# Designing a minibinder against HPr

The binder covers a patch on the phosphocarrier protein HPr from Lachnospiraceae. The patch is a largely hydrophobic stretch of helix, bordered by a short loop, a neighbouring helix and the edge of a sheet. The binder itself is a helical protein of 94 residues.

Target sequence: MVEGVARISNPTGLHARSASQFTHFTNKFKCKIHLVQDDVISNAKSILNVLVLGLEQGMDVTVRVDGPNEKNVLKEVINYIETLED

Starting binder: DSSEKELRRYRRIKKTLIKLYRELKEGGDFEALEELVEEGVREFREEIPDEEATEEFRQILRRVLYVLRRSDDPVEKLLAFIEAVEEDIEELLQ

Backbone model:
Amino acid sequence: MVEGVARISNPTGLHARSASQFTHFTNKFKCKIHLVQDDVISNAKSILNVLVLGLEQGMDVTVRVDGPNEKNVLKEVINYIETLED
Amino acid sequence: DSSEKELRRYRRIKKTLIKLYRELKEGGDFEALEELVEEGVREFREEIPDEEATEEFRQILRRVLYVLRRSDDPVEKLLAFIEAVEEDIEELLQ
């Protein structure tokens, strides 16, 4: 299991459409992937679980990855989040 | 199997979210919404007698209520949550 921090920089954050696209991306990996914020651990492969975190511009979120190729998957997920554009 | 258990969990979440939506549309307050969540928890526990899964079910719905309390438009936000869980269910069925 590996962890890293990603910063939300796009104006709309991880809401509605971007949350759906994000889970489409994360579902490509066999790893268990979680987002952690304020002691809340959310399944990053579920749109509902991502939306209820309320991730907005300027927030940090911890990405947790456990599974095959977890170090590279972690880097890809962090990069995806940090390069989100509206 | 774990996929089947997840599907049942999300279907129960969806059912509860729809009840919350109806209650809000009829002018219900957050005390009424909290009662509907606890009713959903009791129904979940009877169908899936797994205390860890029951606690996860309760926590996601309590997080939903937390977001709704802080929202300028809780009806619109709740519709977005319902659409999200519908898409999650569709993904599990594939």

All structures and effects on binding here are computed rather than measured, so they may be mistaken. Each round alters the running best, at first the starting binder, and is compared with it. Every change is made in the binder.

## Helix 3 and the target's Val52

Q: Round 1 tries Arg63Ala. On the binder's helix 3, Arg63 rests against the target's Val52 and hydrogen-bonds to the backbone of Val52 and Leu53. Does the change favour binding or disfavour it?

A: The prediction disfavours it, and the starting binder stays. Alanine still touches Val52, but its methyl group cannot donate hydrogen bonds, which probably explains the loss.

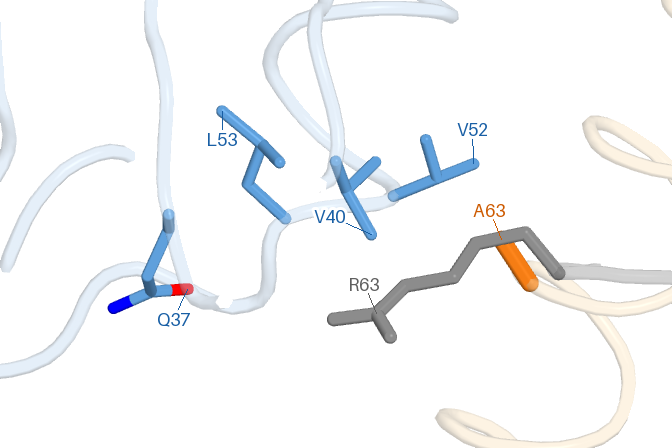
Arg63Ala beside the target's Gln37, Val40, Val52 and Leu53, with the old side chain gray, the new one orange and target residues blue. Dashes in these pictures mark polar contacts in a single prediction; only those that persist from model to model count as bonds in the text.

Q: Round 2 pairs Tyr10Phe with Arg63Leu. Tyr10, on helix 1, hydrogen-bonds to the target's Ser46, while Arg63 holds the backbone of Val52 and Leu53. How does the pair change affinity?

A: It lowers predicted affinity sharply and is dropped. Phe10 only grazes the target's Ser46 and Asn49, and Leu63 lies against Val40 and Val52. Both positions lose their hydrogen bonds, a plausible cause, though their shares cannot be separated.

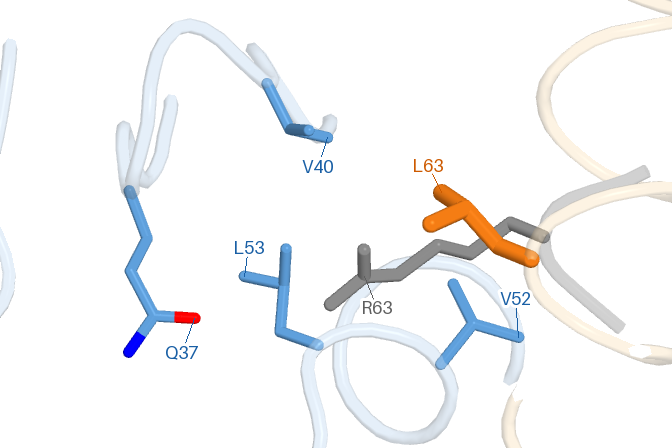
Arg63Leu with the target's Gln37, Val40, Val52 and Leu53.

Q: Round 3 combines Arg63Leu with Ala84Ile. Arg63 has its two backbone partners, and Ala84, on helix 4, sits against the target's Ile47 and Leu48. Is this a help, a hindrance or neither?

A: A large predicted hindrance, so it is set aside. The variant cannot be placed reliably on the target. Leucine cannot make arginine's hydrogen bonds, and a branched isoleucine may crowd the space that alanine fills.

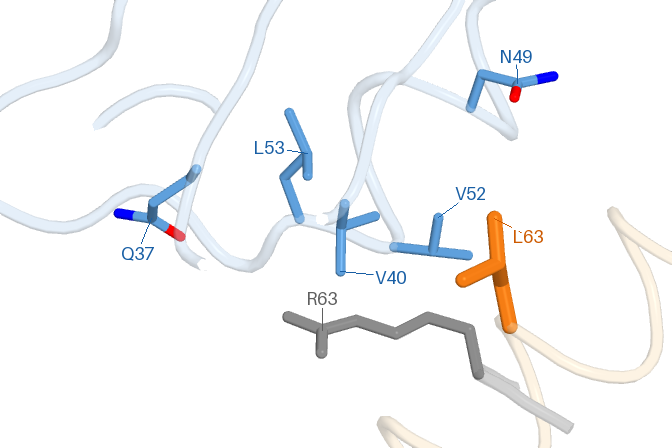
Arg63Leu with the target's Val40, Asn49, Val52 and Leu53.

## Around the target's Leu48

Q: Round 4 tries Ile13Thr on helix 1, where isoleucine only brushes the target's Leu48. Could this strengthen binding?

A: Yes, it is predicted to, and this variant becomes the running best. The smaller, more polar Thr13 also just brushes Leu48, but contacts shift elsewhere. The binder's Glu91 now rests on the target's His24, Tyr10 trades its hydrogen bond to Ser46 for packing, and Ile60 leaves Leu48 and Val52. These shifts offer no clear explanation for the gain.

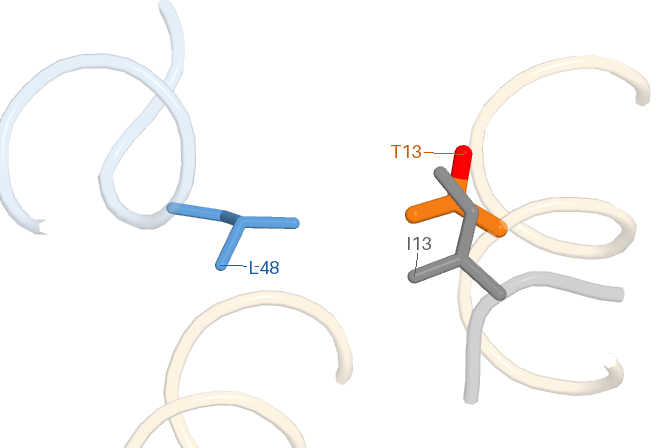
Ile13Thr next to the target's Leu48.

Q: Round 5 makes Ala84Lys and Glu91Asp on helix 4. Ala84 meets the target's Ile47 and Leu48, and Glu91 lies against His24 and hydrogen-bonds to it. Does the pair favour binding or disfavour it?

A: It strongly disfavours binding in the prediction, and Ile13Thr alone remains the running best. No dependable binding arrangement emerges. A long, charged lysine seems ill suited to a close hydrophobic contact, though the shorter reach of aspartate could also matter.

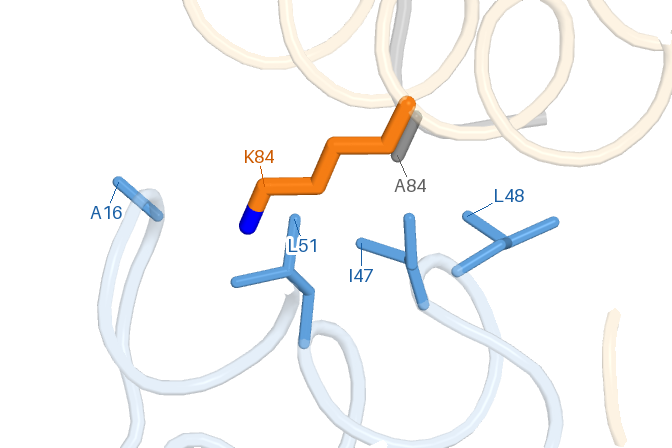
Ala84Lys, with the variant laid onto the earlier design's pose, near the target's Ala16, Ile47, Leu48 and Leu51.

Q: Round 6 tries Ile60Leu on helix 3, where isoleucine now leans on the target's Asn49. What happens to affinity?

A: Predicted affinity is about unchanged, so Ile60 stays. Leucine touches the target's Leu48 and Val52 as well as Asn49. The position seems to accept either of these similar hydrophobic side chains, and additional contacts need not mean a better design.

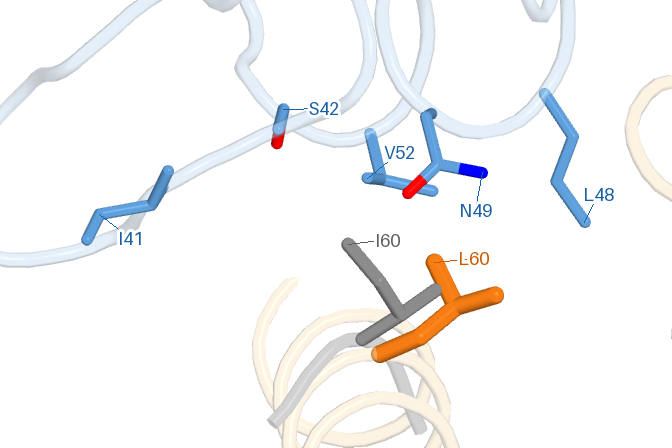
Ile60Leu among the target's Ser42, Leu48, Asn49 and Val52.

Q: Round 7 joins Ile60Leu to Phe81Pro. Ile60 touches the target's Asn49, and Phe81, on helix 4, covers Leu48, Leu51 and Val52. What is the verdict: help, hindrance or neither?

A: A severe hindrance is predicted, and the pair is discarded. The modelled placement becomes unreliable. Since Ile60Leu alone is neutral, proline is the likely cause: it removes a broad aromatic surface and lacks the backbone NH that a helix needs.

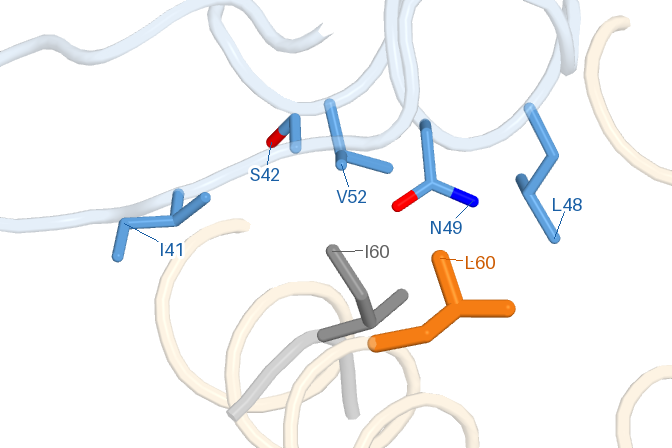
Ile60Leu near the target's Ser42, Leu48, Asn49 and Val52.

## Polar contacts and the rim

Q: Round 8 makes Arg63Met and Asp88Val. Arg63 bonds to the target's backbone at Val52 and Leu53. Asp88, on helix 4, nestles against Ser46 and Ile47, hydrogen-bonding to Ser46 and to the backbone of Ile47 and Leu48. Could the pair boost binding?

A: No, predicted binding falls steeply, and neither change is kept. Met63 touches only Val52, and Val88 only Ile47. The binder shifts, with its Tyr10 and Ile60 moving onto the target's Leu48 and its Phe81 coming off. Losing hydrogen bonds at both positions probably unseats it.

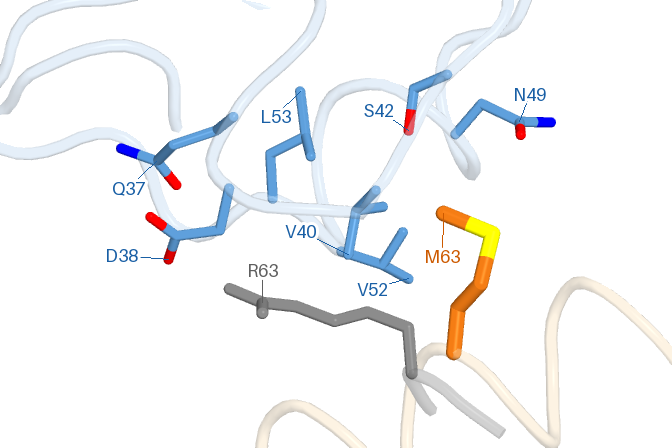
Arg63Met with the target's Gln37, Val40, Asn49, Val52 and Leu53.

Q: Round 9 tries Asp72Gly in a binder loop, where aspartate has no lasting contact with the target. Is binding favoured or disfavoured?

A: Disfavoured, according to the prediction, so Asp72 stays. Glycine makes no lasting contact either, and the binder's Arg63 even gains a hydrogen bond to the target's Gln37. The contacts do not explain the decline, although glycine might loosen the loop.

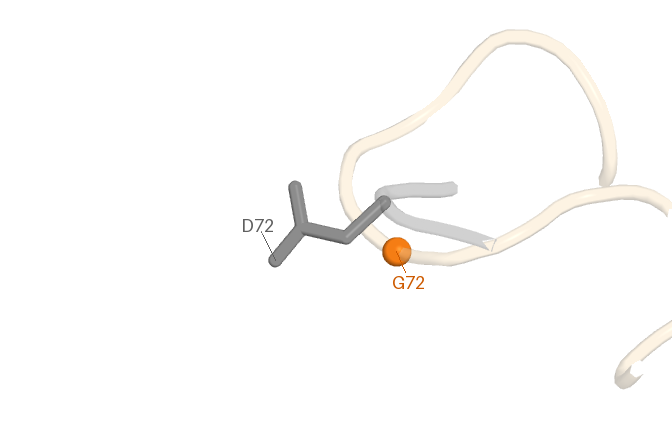
Asp72Gly, with the old binder laid onto the new pose and no target residue close enough to be drawn.

Q: Round 10 pairs Val85Ala with Glu91Asn on helix 4. Val85 presses on the target's Leu48, while Glu91 touches and hydrogen-bonds to His24. How does affinity respond?

A: Predicted affinity rises, and both changes join Ile13Thr in the running best. Ala85 now only skims Leu48, and Asn91 skims His24 and Ile47. Smaller side chains may let the helix settle more comfortably, but the thinner contacts do not establish this, and neither change can take the credit alone.

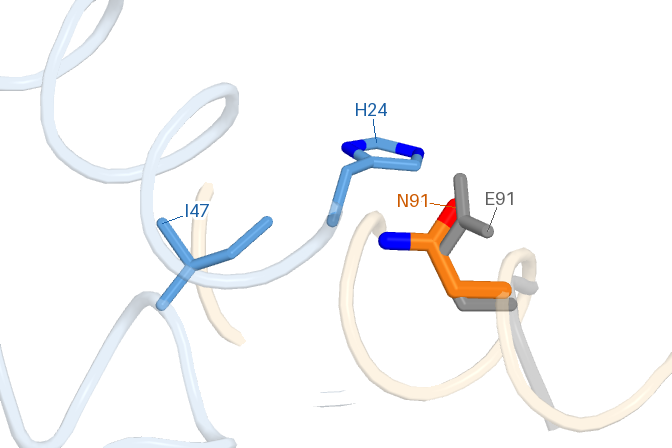
Glu91Asn beside the target's His24 and Ile47.

Q: Round 11 makes Lys15Ala and Arg63Gln. Lys15, on helix 1, has no regular target partner, while Arg63 bonds to the backbone of the target's Val52 and Leu53. Do they help, hinder or do neither?

A: Neither, really, in the prediction, and the running best stands. Ala15 stays clear of the target. Gln63 keeps the packing and backbone hydrogen bond at Val52, which may be enough without the bond to Leu53. The binder's Ile60 loses a contact that the running best makes with the target's Ser42.

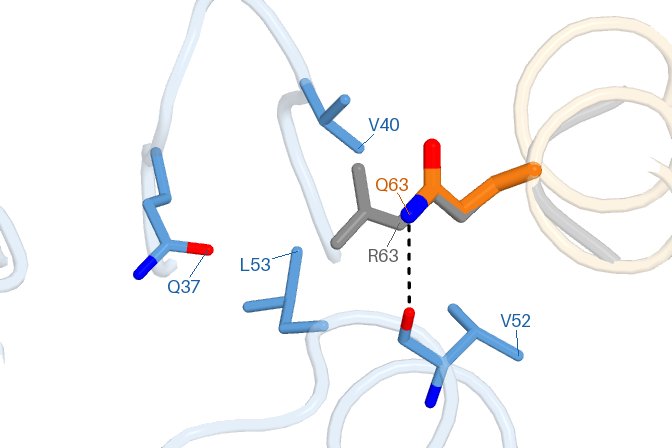
Arg63Gln with the target's Gln37, Val40, Val52 and Leu53.

## The faces of helices 1 and 3

Q: Round 12 combines Tyr10Phe and Thr13Val. Tyr10 rests on the target's Ser46, and Thr13 lightly touches Leu48. Could these changes tighten binding?

A: No, they are expected to weaken it and are not kept. Phe10 moves to Leu48, which Val13 still only grazes. Among other shifts, the binder's Ile60 gains contact with Leu48 and its Leu17 loses it. Each change removes a hydroxyl, so this side of the binder may prefer some polarity.

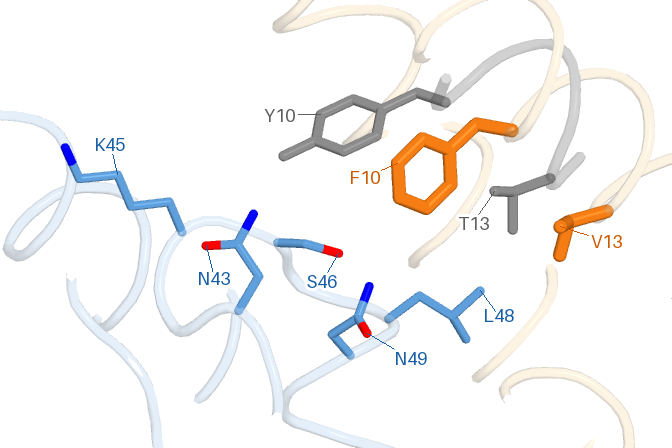
Tyr10Phe and Thr13Val near the target's Lys45, Ser46, Leu48 and Asn49.

Q: Round 13 makes Arg63Gln and Val64Ala. Arg63 holds the target's backbone at Val52 and Leu53, and Val64 has only a glancing contact with Val52. Does the pair favour binding or disfavour it?

A: It is predicted to disfavour binding, so both are left behind. Gln63 keeps its packing and hydrogen bond at Val52, and Ala64 still grazes that residue. As glutamine seems tolerated in round 11, suspicion falls on Val64Ala, which may thin the binder's own packing.

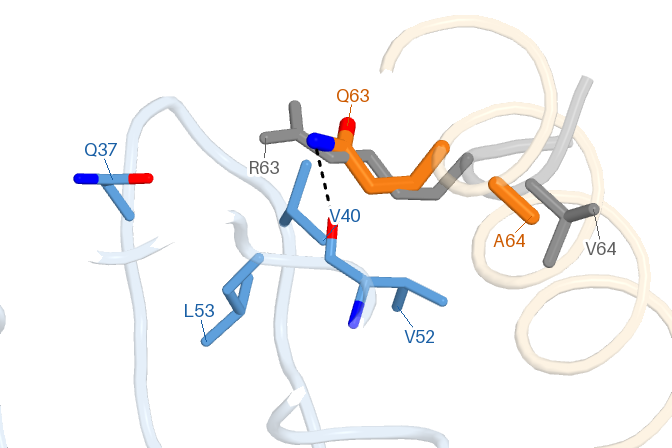
Arg63Gln and Val64Ala beside the target's Gln37, Val40, Val52 and Leu53.

Q: Round 14 tries Tyr10Phe by itself, at the residue resting on the target's Ser46. How does affinity change?

A: Computed affinity drops, and Tyr10 stays. Phenylalanine rests on Ser46 too, and tyrosine has no steady hydrogen bond there in the running best, so the contacts leave the drop unexplained. The hydroxyl may simply suit these polar surroundings, which would fit all the designs carrying Phe10.

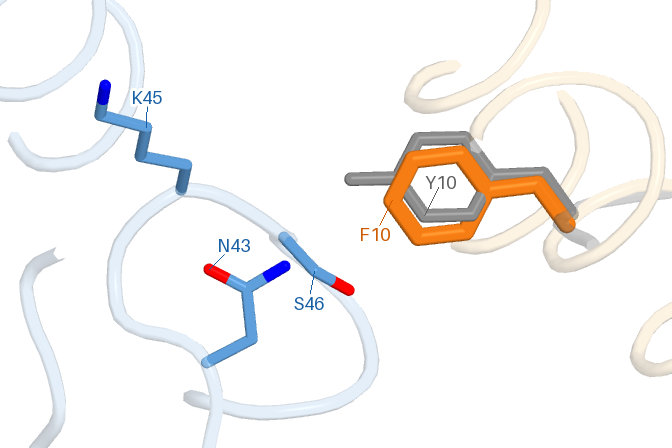
Tyr10Phe with the target's Asn43, Lys45 and Ser46.

## Helix 4 and its neighbours

Q: Round 15 pairs Phe81Leu with Asp88Gly. Phe81 covers the target's Leu48, Leu51 and Val52, while Asp88 bonds to Ser46 and the backbone of Ile47 and Leu48. Help, hindrance or neither?

A: A major predicted hindrance, and the pair is dropped. The variant finds no trustworthy position on the target. Leucine offers less hydrophobic surface, while glycine removes the carboxylate and may destabilise the helix, so both could contribute.

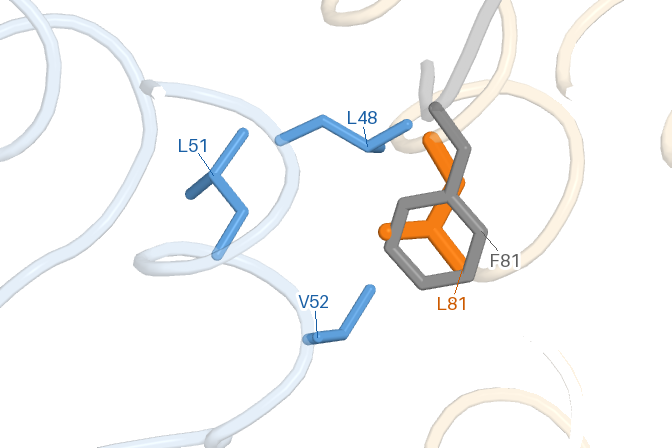
Phe81Leu with the target's Leu48, Leu51 and Val52.

Q: Round 16 tries Arg63Gln alone, replacing the arginine that bonds to the backbone of the target's Val52 and Leu53. Could it boost binding?

A: No, predicted binding stays level, and Arg63 is retained. Glutamine lies against the target's Val40 and Val52 and keeps the Val52 backbone bond. Set beside the alanine result, this suggests that a hydrogen-bond donor with enough reach matters more than positive charge. It also points to Val64Ala as the cost in round 13.

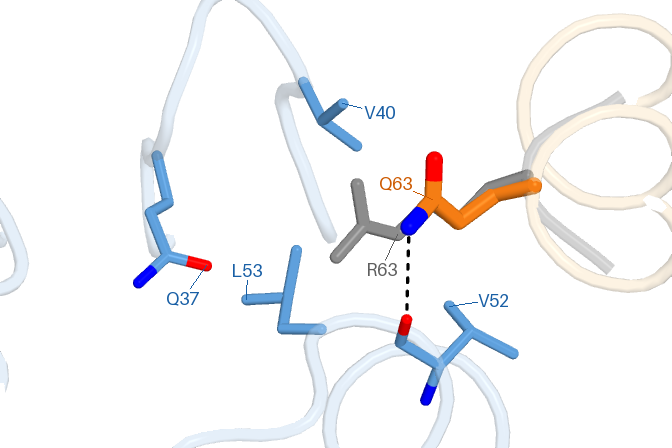
Arg63Gln alongside the target's Gln37, Val40, Val52 and Leu53.

Q: Round 17 tries Asp88Met, at the residue that hydrogen-bonds to the target's Ser46 and the backbone of Ile47 and Leu48. Is binding favoured or disfavoured?

A: Heavily disfavoured in the prediction, so Asp88 stays. Methionine merely touches Ile47, and the binder's Tyr10, Leu17 and Ile60 each lose a contact, though Ile60 gains one with the target's Leu48. Aspartate probably caps the exposed backbone NH groups at the start of the target's helix. Methionine cannot do that, and neither can the valine or glycine tried earlier.

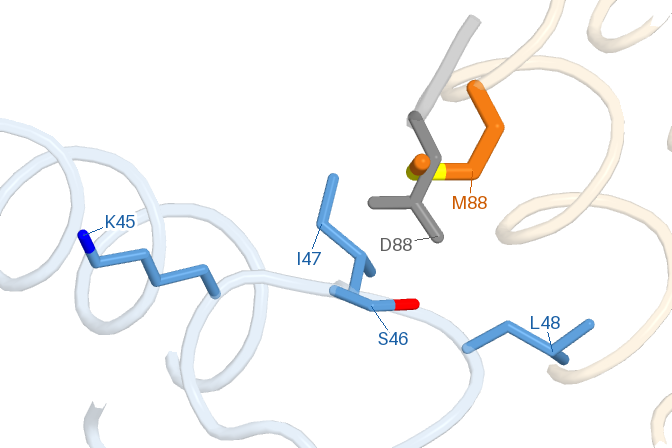
Asp88Met with the target's Lys45, Ser46, Ile47 and Leu48.

Q: Round 18 tries Phe81Leu alone, where the ring spans the target's Leu48, Leu51 and Val52. What does it do to affinity?

A: It lowers predicted affinity, and Phe81 is kept. Leucine reaches Leu48 and Leu51 but misses Val52. The binder's Val67 picks up Val52 and its Arg63 settles against Leu53, apparently without making up for the ring. The decline is milder than in round 15, suggesting that Asp88Gly adds to the damage there.

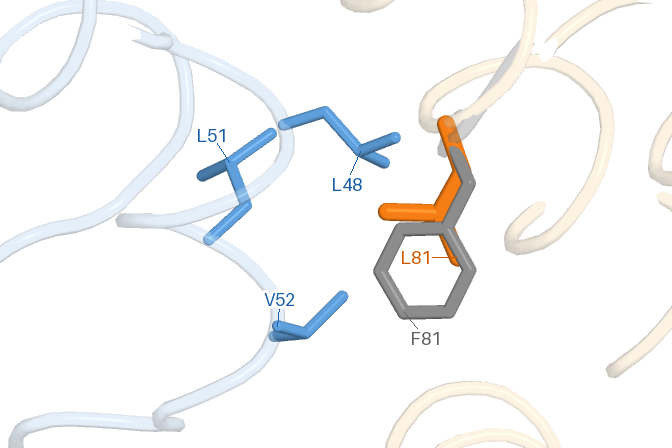
Phe81Leu against the target's Leu48, Leu51 and Val52.

Q: Round 19 makes Glu47Gln and Asn91Lys. The binder's Glu47, on helix 2, has no stable target contact, and Asn91 skims the target's His24 and Ile47. Is the pair a help, a hindrance or neither?

A: A predicted hindrance, so the running best is unchanged. Gln47 remains out of contact, while Lys91 hydrogen-bonds to the target's Thr23 and the backbone of Lys45. These new bonds do not account for a decline. Both changes make the binder more positive, but their effects cannot be told apart.

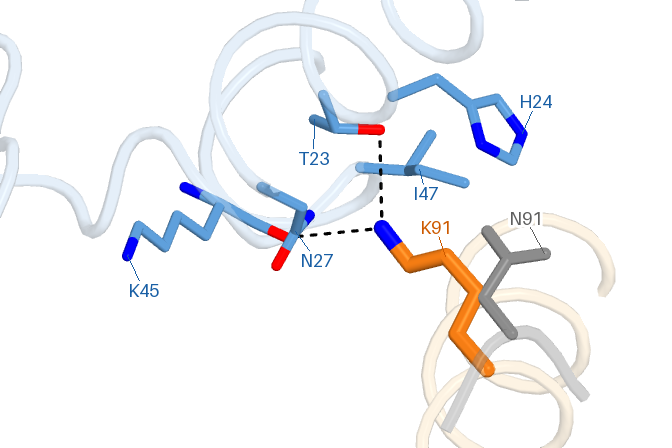
Asn91Lys with the target's Thr23, His24, Asn27, Lys45 and Ile47.

## What this target wants

The overall best comes from round 10 and carries Ile13Thr, Val85Ala and Glu91Asn. It is predicted to bind better than the starting binder, and its interface is modelled with confidence.

Final binder: DSSEKELRRYRRTKKTLIKLYRELKEGGDFEALEELVEEGVREFREEIPDEEATEEFRQILRRVLYVLRRSDDPVEKLLAFIEAAEEDIENLLQ

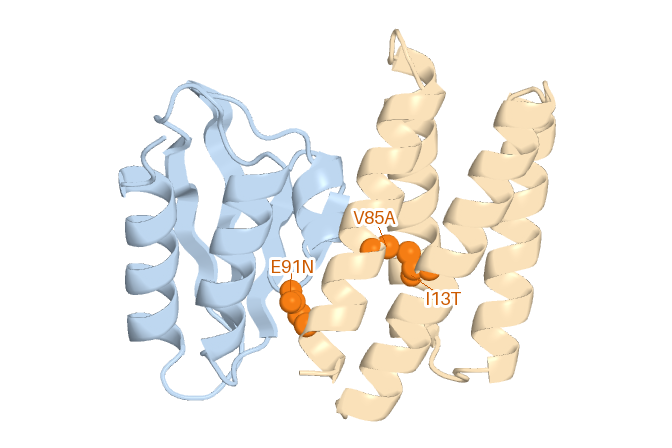
The whole final complex, with the target pale blue, the binder pale orange and the side chains that differ from the start as orange spheres.

The predictions favour hydrophobic cover for the target's Ile47, Leu48, Leu51 and Val52. The binder supplies a broad aromatic ring at Phe81 and a small side chain at Ala84, with Leu17 also resting on Leu48. Binder position 60, against the target's Ser42 and Asn49, accepts isoleucine or leucine.

Around that centre, they favour well-placed polar groups. The binder's Asp88 has the clearest support, bonding to the target's Ser46 and the adjoining backbone. Position 63 suits arginine or glutamine, either of which can donate to the backbone of the target's Val52. The binder's Glu87 bonds to the target's Ser20, though no round tests it. Tyrosine is preferred to phenylalanine at binder position 10, threonine to isoleucine at 13, and Ala85 with Asn91 is favoured as a pair.

The predictions argue against nonpolar replacements at binder positions 63 and 88, and against leucine or proline at 81. Bulk at 84 is suspect, although it is only tried alongside other changes. Trimming Val64 or Asp72 also appears costly, even though they touch the target little or not at all.